The target, a lipoprotein from Acinetobacter: MKKLIFAGLCLSLSTLACAGAKESLVGKRLVLDLPDTECAGLSFAKNGKDAAMYAEMGQCQDPLPLRVKWLDDKTFILIEKVRTNNISPPRSYLYKVQSVNQHYVKLTQIWTGWGDSKDDTLGYYFK

The starting binder, a nanobody: QVQLVESGGGLVQPGGSLRLSCAASGFTVRDYFMYWVRQAPGKGPEWLSHMSDGDGTTKYTDSVKGRFTISRDNAKNTLYLQMNSLKPDDTAVYYCVARNPDRPFRLYWGQGTQVTVSS

Structure prediction before any mutation:
Amino acid sequence: MKKLIFAGLCLSLSTLACAGAKESLVGKRLVLDLPDTECAGLSFAKNGKDAAMYAEMGQCQDPLPLRVKWLDDKTFILIEKVRTNNISPPRSYLYKVQSVNQHYVKLTQIWTGWGDSKDDTLGYYFK
Amino acid sequence: QVQLVESGGGLVQPGGSLRLSCAASGFTVRDYFMYWVRQAPGKGPEWLSHMSDGDGTTKYTDSVKGRFTISRDNAKNTLYLQMNSLKPDDTAVYYCVARNPDRPFRLYWGQGTQVTVSS
């Protein structure tokens, strides 16, 4: 029993139908809006299944390959595709799109680890 | 709460050796990706080496391979950089950097320690 479900995010003066959060990110490169982080951020392939993480330590040129799994329009999991050490299982990162517009996106990483730590919201520019 | 304190820098002649230390507090060194980064005057940062969390897999940039060795002592919660065959081009401020693999875009930097290689 559902009352009313709104699909998509409406932006003012868009001459197009409201784009959802997933549609706004697919095929895009996100550059982290923090000082001293250079090229760090994320990219989402047009196929909707592949992503990459640009972290420090030379990964601006050779980013960490990830697969992406969208749980709904605003919620996705990034999962490592290659080992970063010989003993850990693939890491996953649970994200929620907090807000998105033509120039900027805020993503919240949902804490899934031990303890009662806080979620982490960071801003990104589109490249 | 997270703190990184580098030490062991100084003046050394070309061909000499130094060992840098990075004492960590507020987290367990074994659980974080740990890095050594240097910045020479007028240049951008150069990421020299890292040690992965867990098993401690290491990587090095080409300019220091064979001369520098990253290591850690988990009992002392300390990261090290052994620097051998030092050259004047190694002159820089050296930083210890930590990254929680569960929060990949949050970096913690130490204050840096000066290394000067002068003939």

The site combined a hydrophobic patch on the target's strands (Leu32, Leu42, Met53, Tyr93, Leu122, Tyr124) with loops bearing Glu56, Met57, Thr84, Arg91 and Trp111. The nanobody met it mainly through CDR3, helped by CDR1, CDR2 and the framework. Residues are numbered sequentially along each chain, without an antibody scheme, and every change is in the binder. All structures and outcomes here were computed, not measured.

The mutant p.Phe105Arg, in CDR3, was a far poorer predicted binder. Phenylalanine had rested against the target's Leu32, Ala40, Gly41, Leu42, Met53, Leu122 and Tyr124, whereas arginine yielded no reliable model of the complex. Burying a charge among such nonpolar groups was probably too costly.

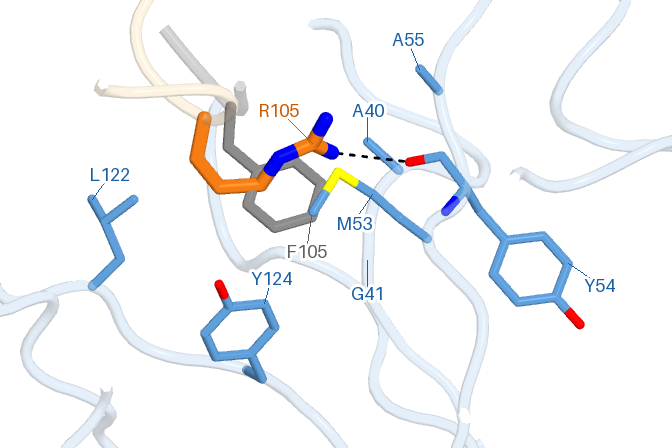
The site of p.Phe105Arg, with the old side chain gray, the new one orange, and target residues including Met53, Leu122 and Tyr124 blue. Here and below, any dashes link polar atoms that lie close in one sampled model; a bond that most other predictions lack is treated as absent in the text.

With p.Leu107Arg, also in CDR3, the modelled interaction got stronger. Leucine had leaned on the target's Glu56, while arginine hydrogen-bonded to the Ala55 backbone and lay against Met57. The binder's Tyr35 also gained a bond to Glu56, and its Val97 and Trp109 reached Met57. A long side chain with a polar tip seemed to suit this loop, and the mutant became the working design.

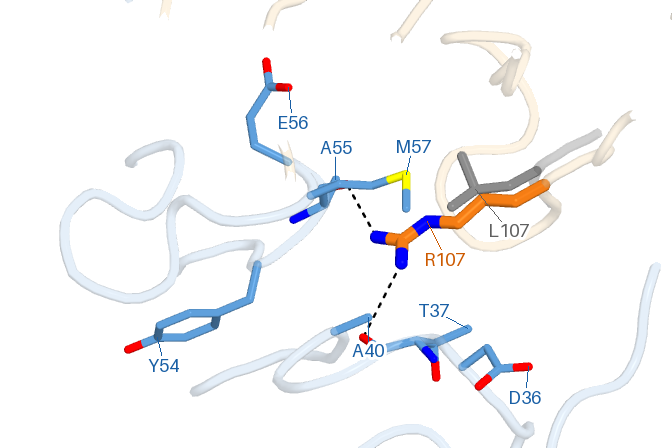
The change p.Leu107Arg beside target Ala55, Glu56 and Met57.

The CDR3 pair p.Arg103Tyr/p.Arg106Leu ranked far worse. Tyrosine kept Arg103's contact with the target's Trp111 and its bond to the Lys118 backbone, but lost the hydrogen bond to Ser117. Leucine gave up Arg106's salt bridge to target Asp120 and found no lasting partner. Either loss could have mattered.

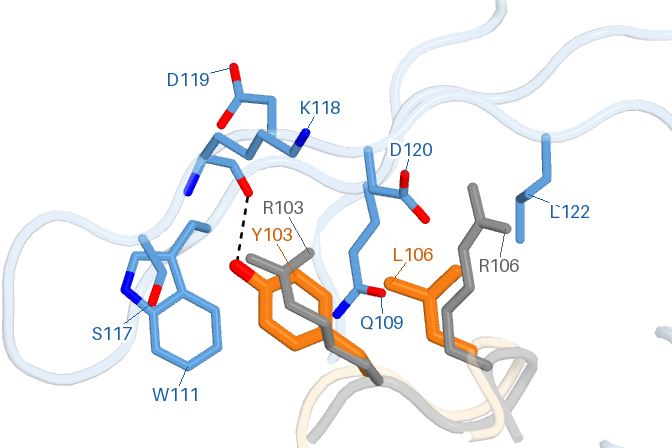
The changes p.Arg103Tyr/p.Arg106Leu near target Trp111, Ser117, Lys118 and Asp120.

The predicted effect of p.Tyr35Phe/p.Arg106Glu was negative. Without its hydroxyl, CDR1 residue 35 still touched the target's Met57 but could not bond to Glu56. Glutamate at 106 lost the contacts with target Asp120 and Leu122, plausibly through repulsion from the aspartate. The two effects could not be separated.

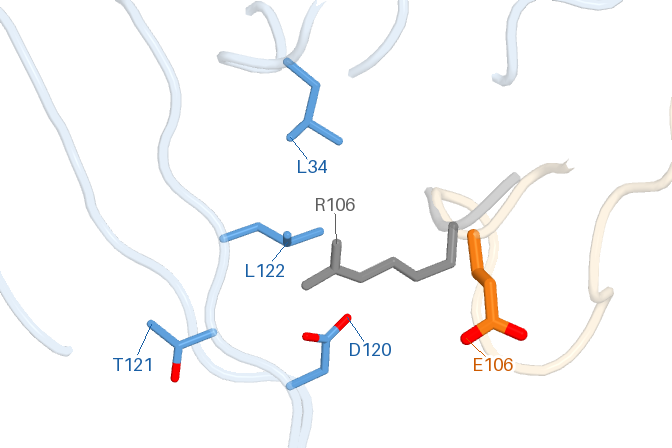
The change p.Arg106Glu near target Asp120 and Leu122.

For p.Asp53Glu/p.Phe105Ile, the modelled interaction was much weaker. In CDR2, glutamate preserved the salt bridge to the target's Arg91 but dropped the hydrogen bond to Asn85. Isoleucine retained most of the hydrophobic contacts, missing Ala40. A branched side chain may have filled the patch less well than a flat ring, although the CDR2 change could have shared the blame.

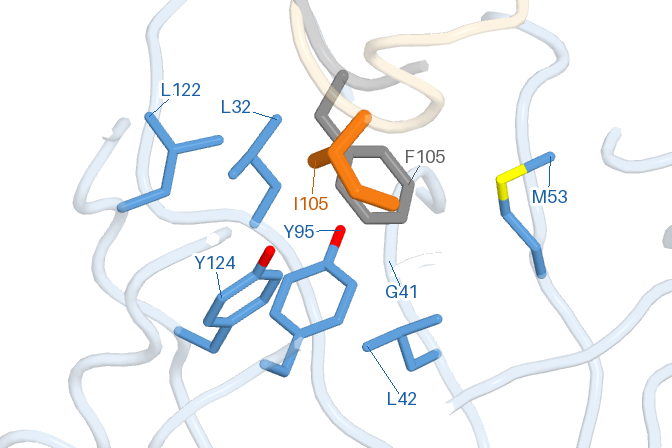
The change p.Phe105Ile among target Leu32, Leu42, Met53 and Tyr124.

The mutant p.Thr57Ser/p.Arg107Leu ranked worse. The binder's residue 57, in CDR2, made no persistent contact in either form. Restoring leucine at 107 removed the bond to the target's Ala55 backbone, and the binder's Tyr35 and Val97 slipped off the same loop, which pointed to the reversion as the likelier cause.

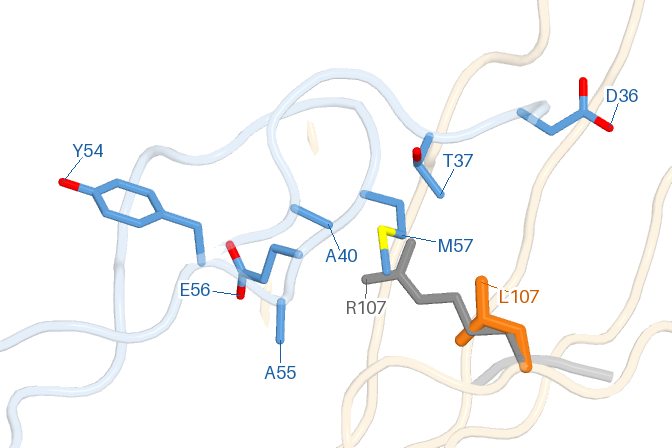
The change p.Arg107Leu beside target Ala55, Glu56 and Met57.

On its own, p.Arg103Phe made a poorer predicted binder. The ring lay against the target's Gln109, Trp111 and Asp120, but could not reproduce arginine's hydrogen bonds to Ser117 and the Lys118 backbone. Nonpolar contact was apparently no substitute for them.

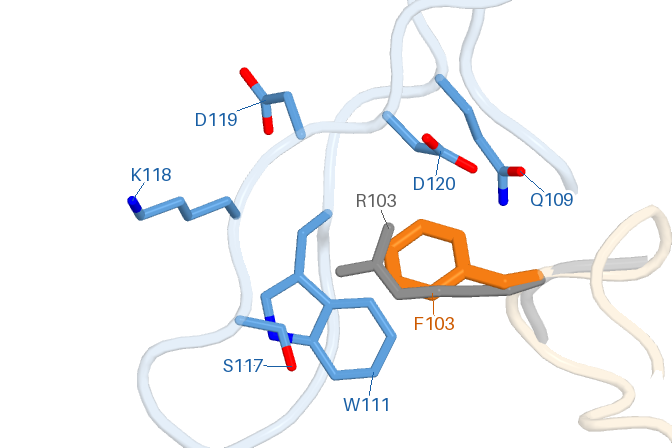
The change p.Arg103Phe near target Gln109, Trp111, Ser117 and Lys118.

Lengthening a CDR3 acid with p.Asp102Glu left the ranking about the same. Glutamate kept the backbone bond to the target's Gln109 and the contact with Trp111, but lost the salt bridge to Arg91. A new bond from the binder's Ser52 to the target's Thr84 backbone may have compensated. The change was not kept.

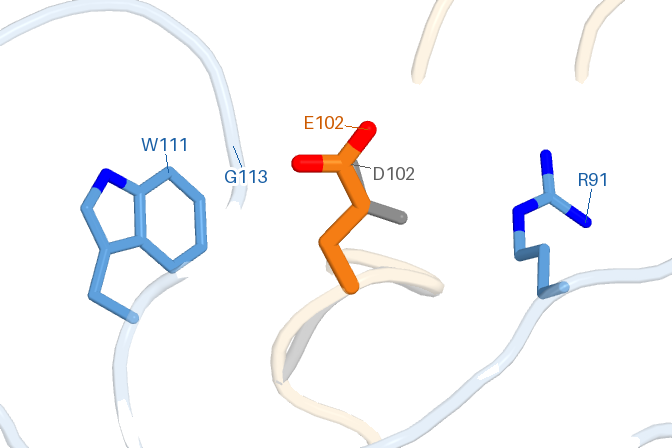
The change p.Asp102Glu near target Arg91 and Trp111.

With p.Arg103Gln/p.Phe105Trp, the modelled interaction got weaker. Glutamine held on to the target's Trp111 and Ser117 but not the Lys118 backbone. Tryptophan covered much of the hydrophobic patch and added hydrogen bonds to target Tyr95 and Tyr124. Those gains did not rescue the pair, though tryptophan's own effect remained unknown.

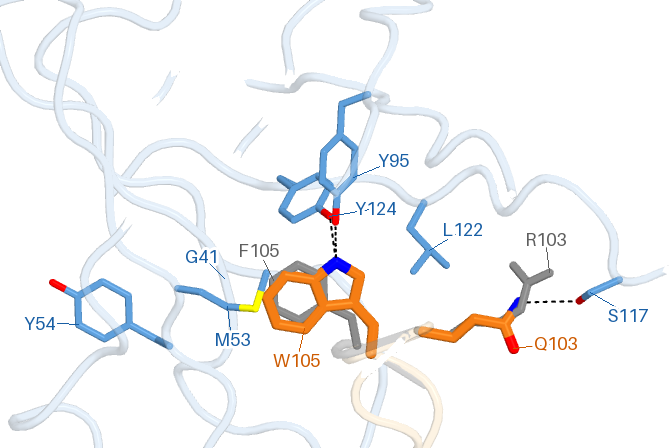
The changes p.Arg103Gln/p.Phe105Trp with target Met53, Tyr95, Ser117 and Tyr124.

The predicted effect of p.Ser52Gly/p.Arg107Tyr was roughly neutral. Glycine removed a CDR2 side chain that had only grazed the target's Thr84. Tyrosine traded arginine's contacts with target Ala55 and Met57 for Thr37 and Glu56, while the binder's Trp47 and His50 gained contacts nearby. One arrangement seemed to replace another of similar value, and the working design stayed.

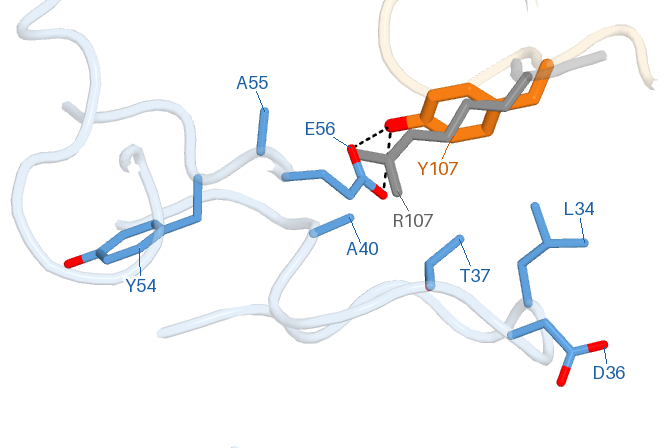
The change p.Arg107Tyr near target Thr37, Ala55 and Glu56.

The CDR3 change p.Pro104Glu ranked worse. Like proline, glutamate touched the target's Met53 and Tyr93, and it added a hydrogen bond to Tyr95. That bond probably could not repay the cost of placing a carboxylate in nonpolar surroundings and losing proline's rigidity.

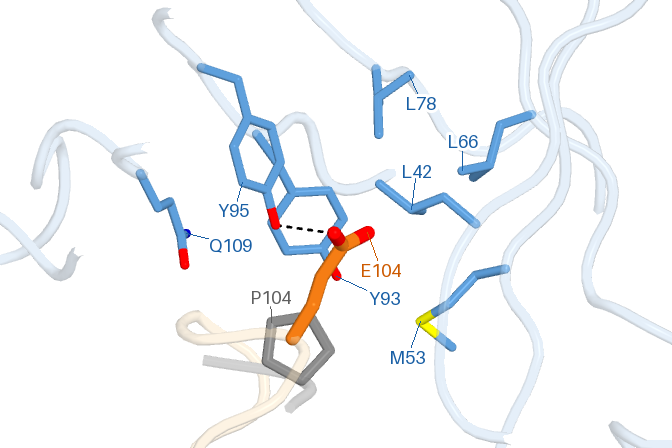
The change p.Pro104Glu among target Met53, Tyr93 and Tyr95.

The pair p.Asp55Ser/p.Phe105Leu was a poorer predicted binder. Serine lost CDR2's hold on the target's Asn85, and the binder's Asp53 stopped bonding to it too. Leucine reached target Ala55 but no longer Leu32, Ala40 or Leu122. Thinner coverage of the patch was a plausible cause, though not an isolated one.

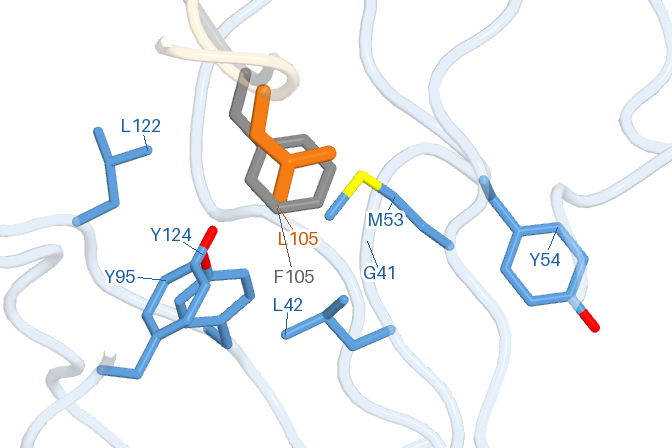
The change p.Phe105Leu among target Leu42, Met53, Leu122 and Tyr124.

After p.Tyr35Gly/p.Ser52Asn, the modelled interaction was essentially unchanged. Glycine forfeited the bond to the target's Glu56 and most of the contact with Met57, while asparagine bonded to the Thr84 backbone. The binder's Phe33 and His50 engaged Met57 as Arg107 let go. Gains and losses appeared to balance, and neither change was carried forward.

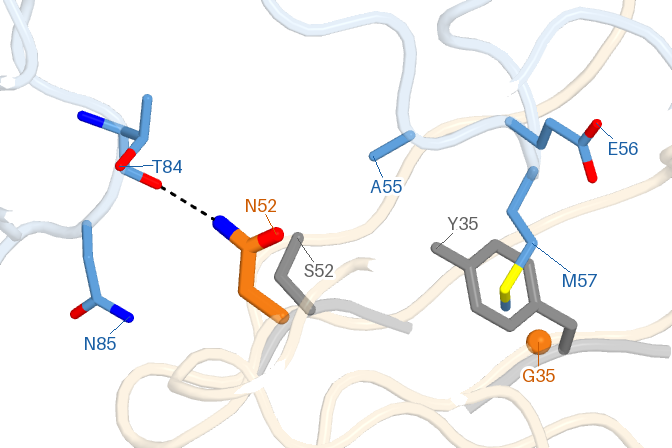
The changes p.Tyr35Gly/p.Ser52Asn near target Glu56, Met57 and Thr84.

For p.Asp31Asn/p.Arg107Leu, the predicted effect was negative. CDR1 residue 31 had no stable partner before or after. Leucine at 107 here lost regular contact with the target altogether, and the binder's Val97 and Trp109 left target Met57, again suggesting that leucine served this loop poorly.

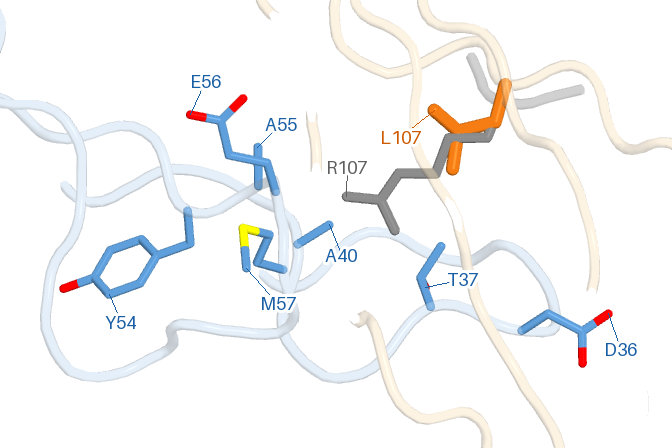
The change p.Arg107Leu near target Thr37, Ala55 and Met57.

The CDR2 pair p.Ser52Arg/p.Asp53Tyr ranked better. Arginine, like serine, only brushed the target's Thr84. Tyrosine replaced aspartate's salt bridge to target Arg91 with a hydrogen bond and lost the bond to Asn85. Elsewhere, the binder's Arg99 and Phe105 gained contacts with target Ala55. The local contacts did not readily explain the gain, and neither change could be credited alone. Both entered the working design.

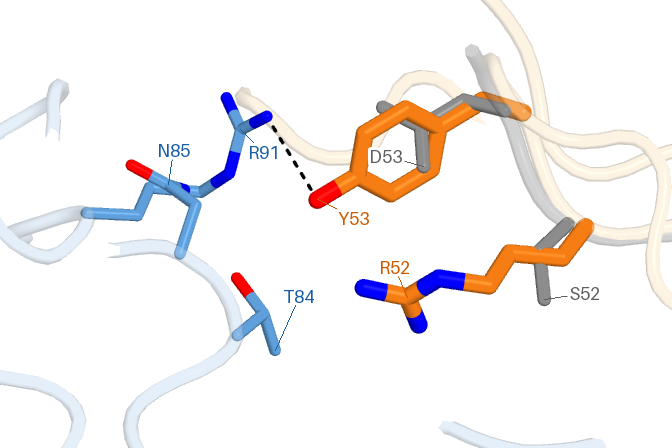
The changes p.Ser52Arg/p.Asp53Tyr near target Thr84, Asn85 and Arg91.

With p.Gly54Tyr/p.Pro101Ala, the modelled interaction became much weaker. Tyrosine gave CDR2 a new contact with the target's Thr84, and alanine in CDR3 kept proline's contact with Arg91 while adding a backbone bond to Tyr93. The contacts did not account for the decline, but replacing glycine and proline may have disturbed the shapes of the loops.

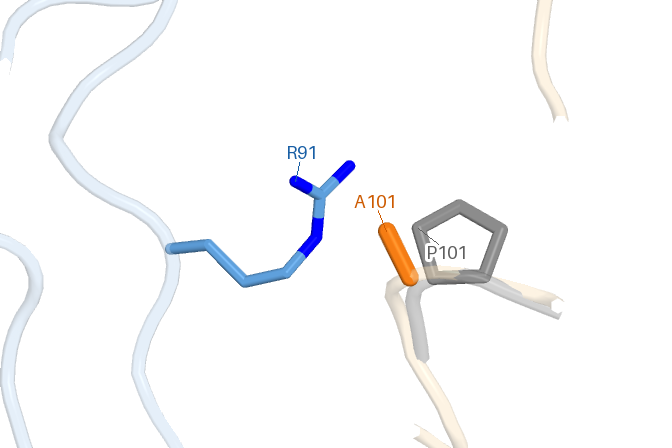
The change p.Pro101Ala beside target Arg91.

The best design overall was p.Ser52Arg/p.Asp53Tyr/p.Leu107Arg, a far better predicted binder than the start, with a confidently modelled interface. Its sequence was: QVQLVESGGGLVQPGGSLRLSCAASGFTVRDYFMYWVRQAPGKGPEWLSHMRYGDGTTKYTDSVKGRFTISRDNAKNTLYLQMNSLKPDDTAVYYCVARNPDRPFRRYWGQGTQVTVSS

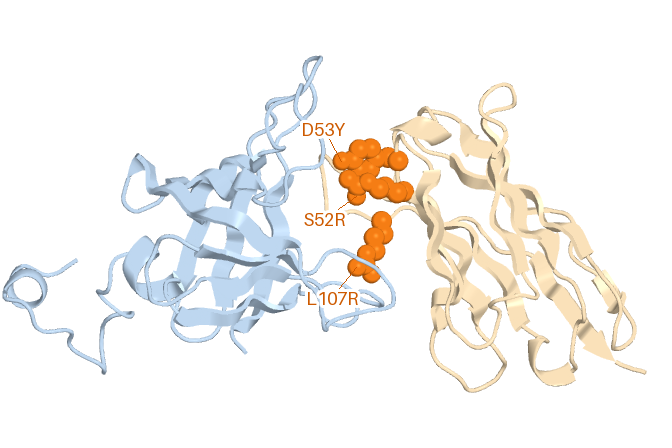
The final complex, with the target pale blue, the binder pale orange and the side chains that differ from the start as orange spheres.

The predictions favored a CDR3 with a nonpolar centre and positively charged flanks. At the centre, binder Phe105 covered the target's patch around Leu42, Met53 and Tyr124, and Pro104 sat against Met53 and Tyr93. On the flanks, Arg103 bonded to target Ser117 and Lys118, and Arg106 paired with Asp120. The target's Ala55 to Met57 loop favored a long, polar-tipped residue at binder position 107: arginine was kept, and tyrosine was tolerated in a paired change. In CDR2, Arg52 and Tyr53 were favored together, with the tyrosine facing target Arg91, while positions 35 and 102 allowed some variation.

The predictions argued against arginine at 105, glutamate at 104, phenylalanine at 103 and leucine at 107. On the less direct evidence of paired changes, they also discouraged other replacements for Phe105 or Arg103, removing the positive charge at 106, and altering Gly54 and Pro101 together.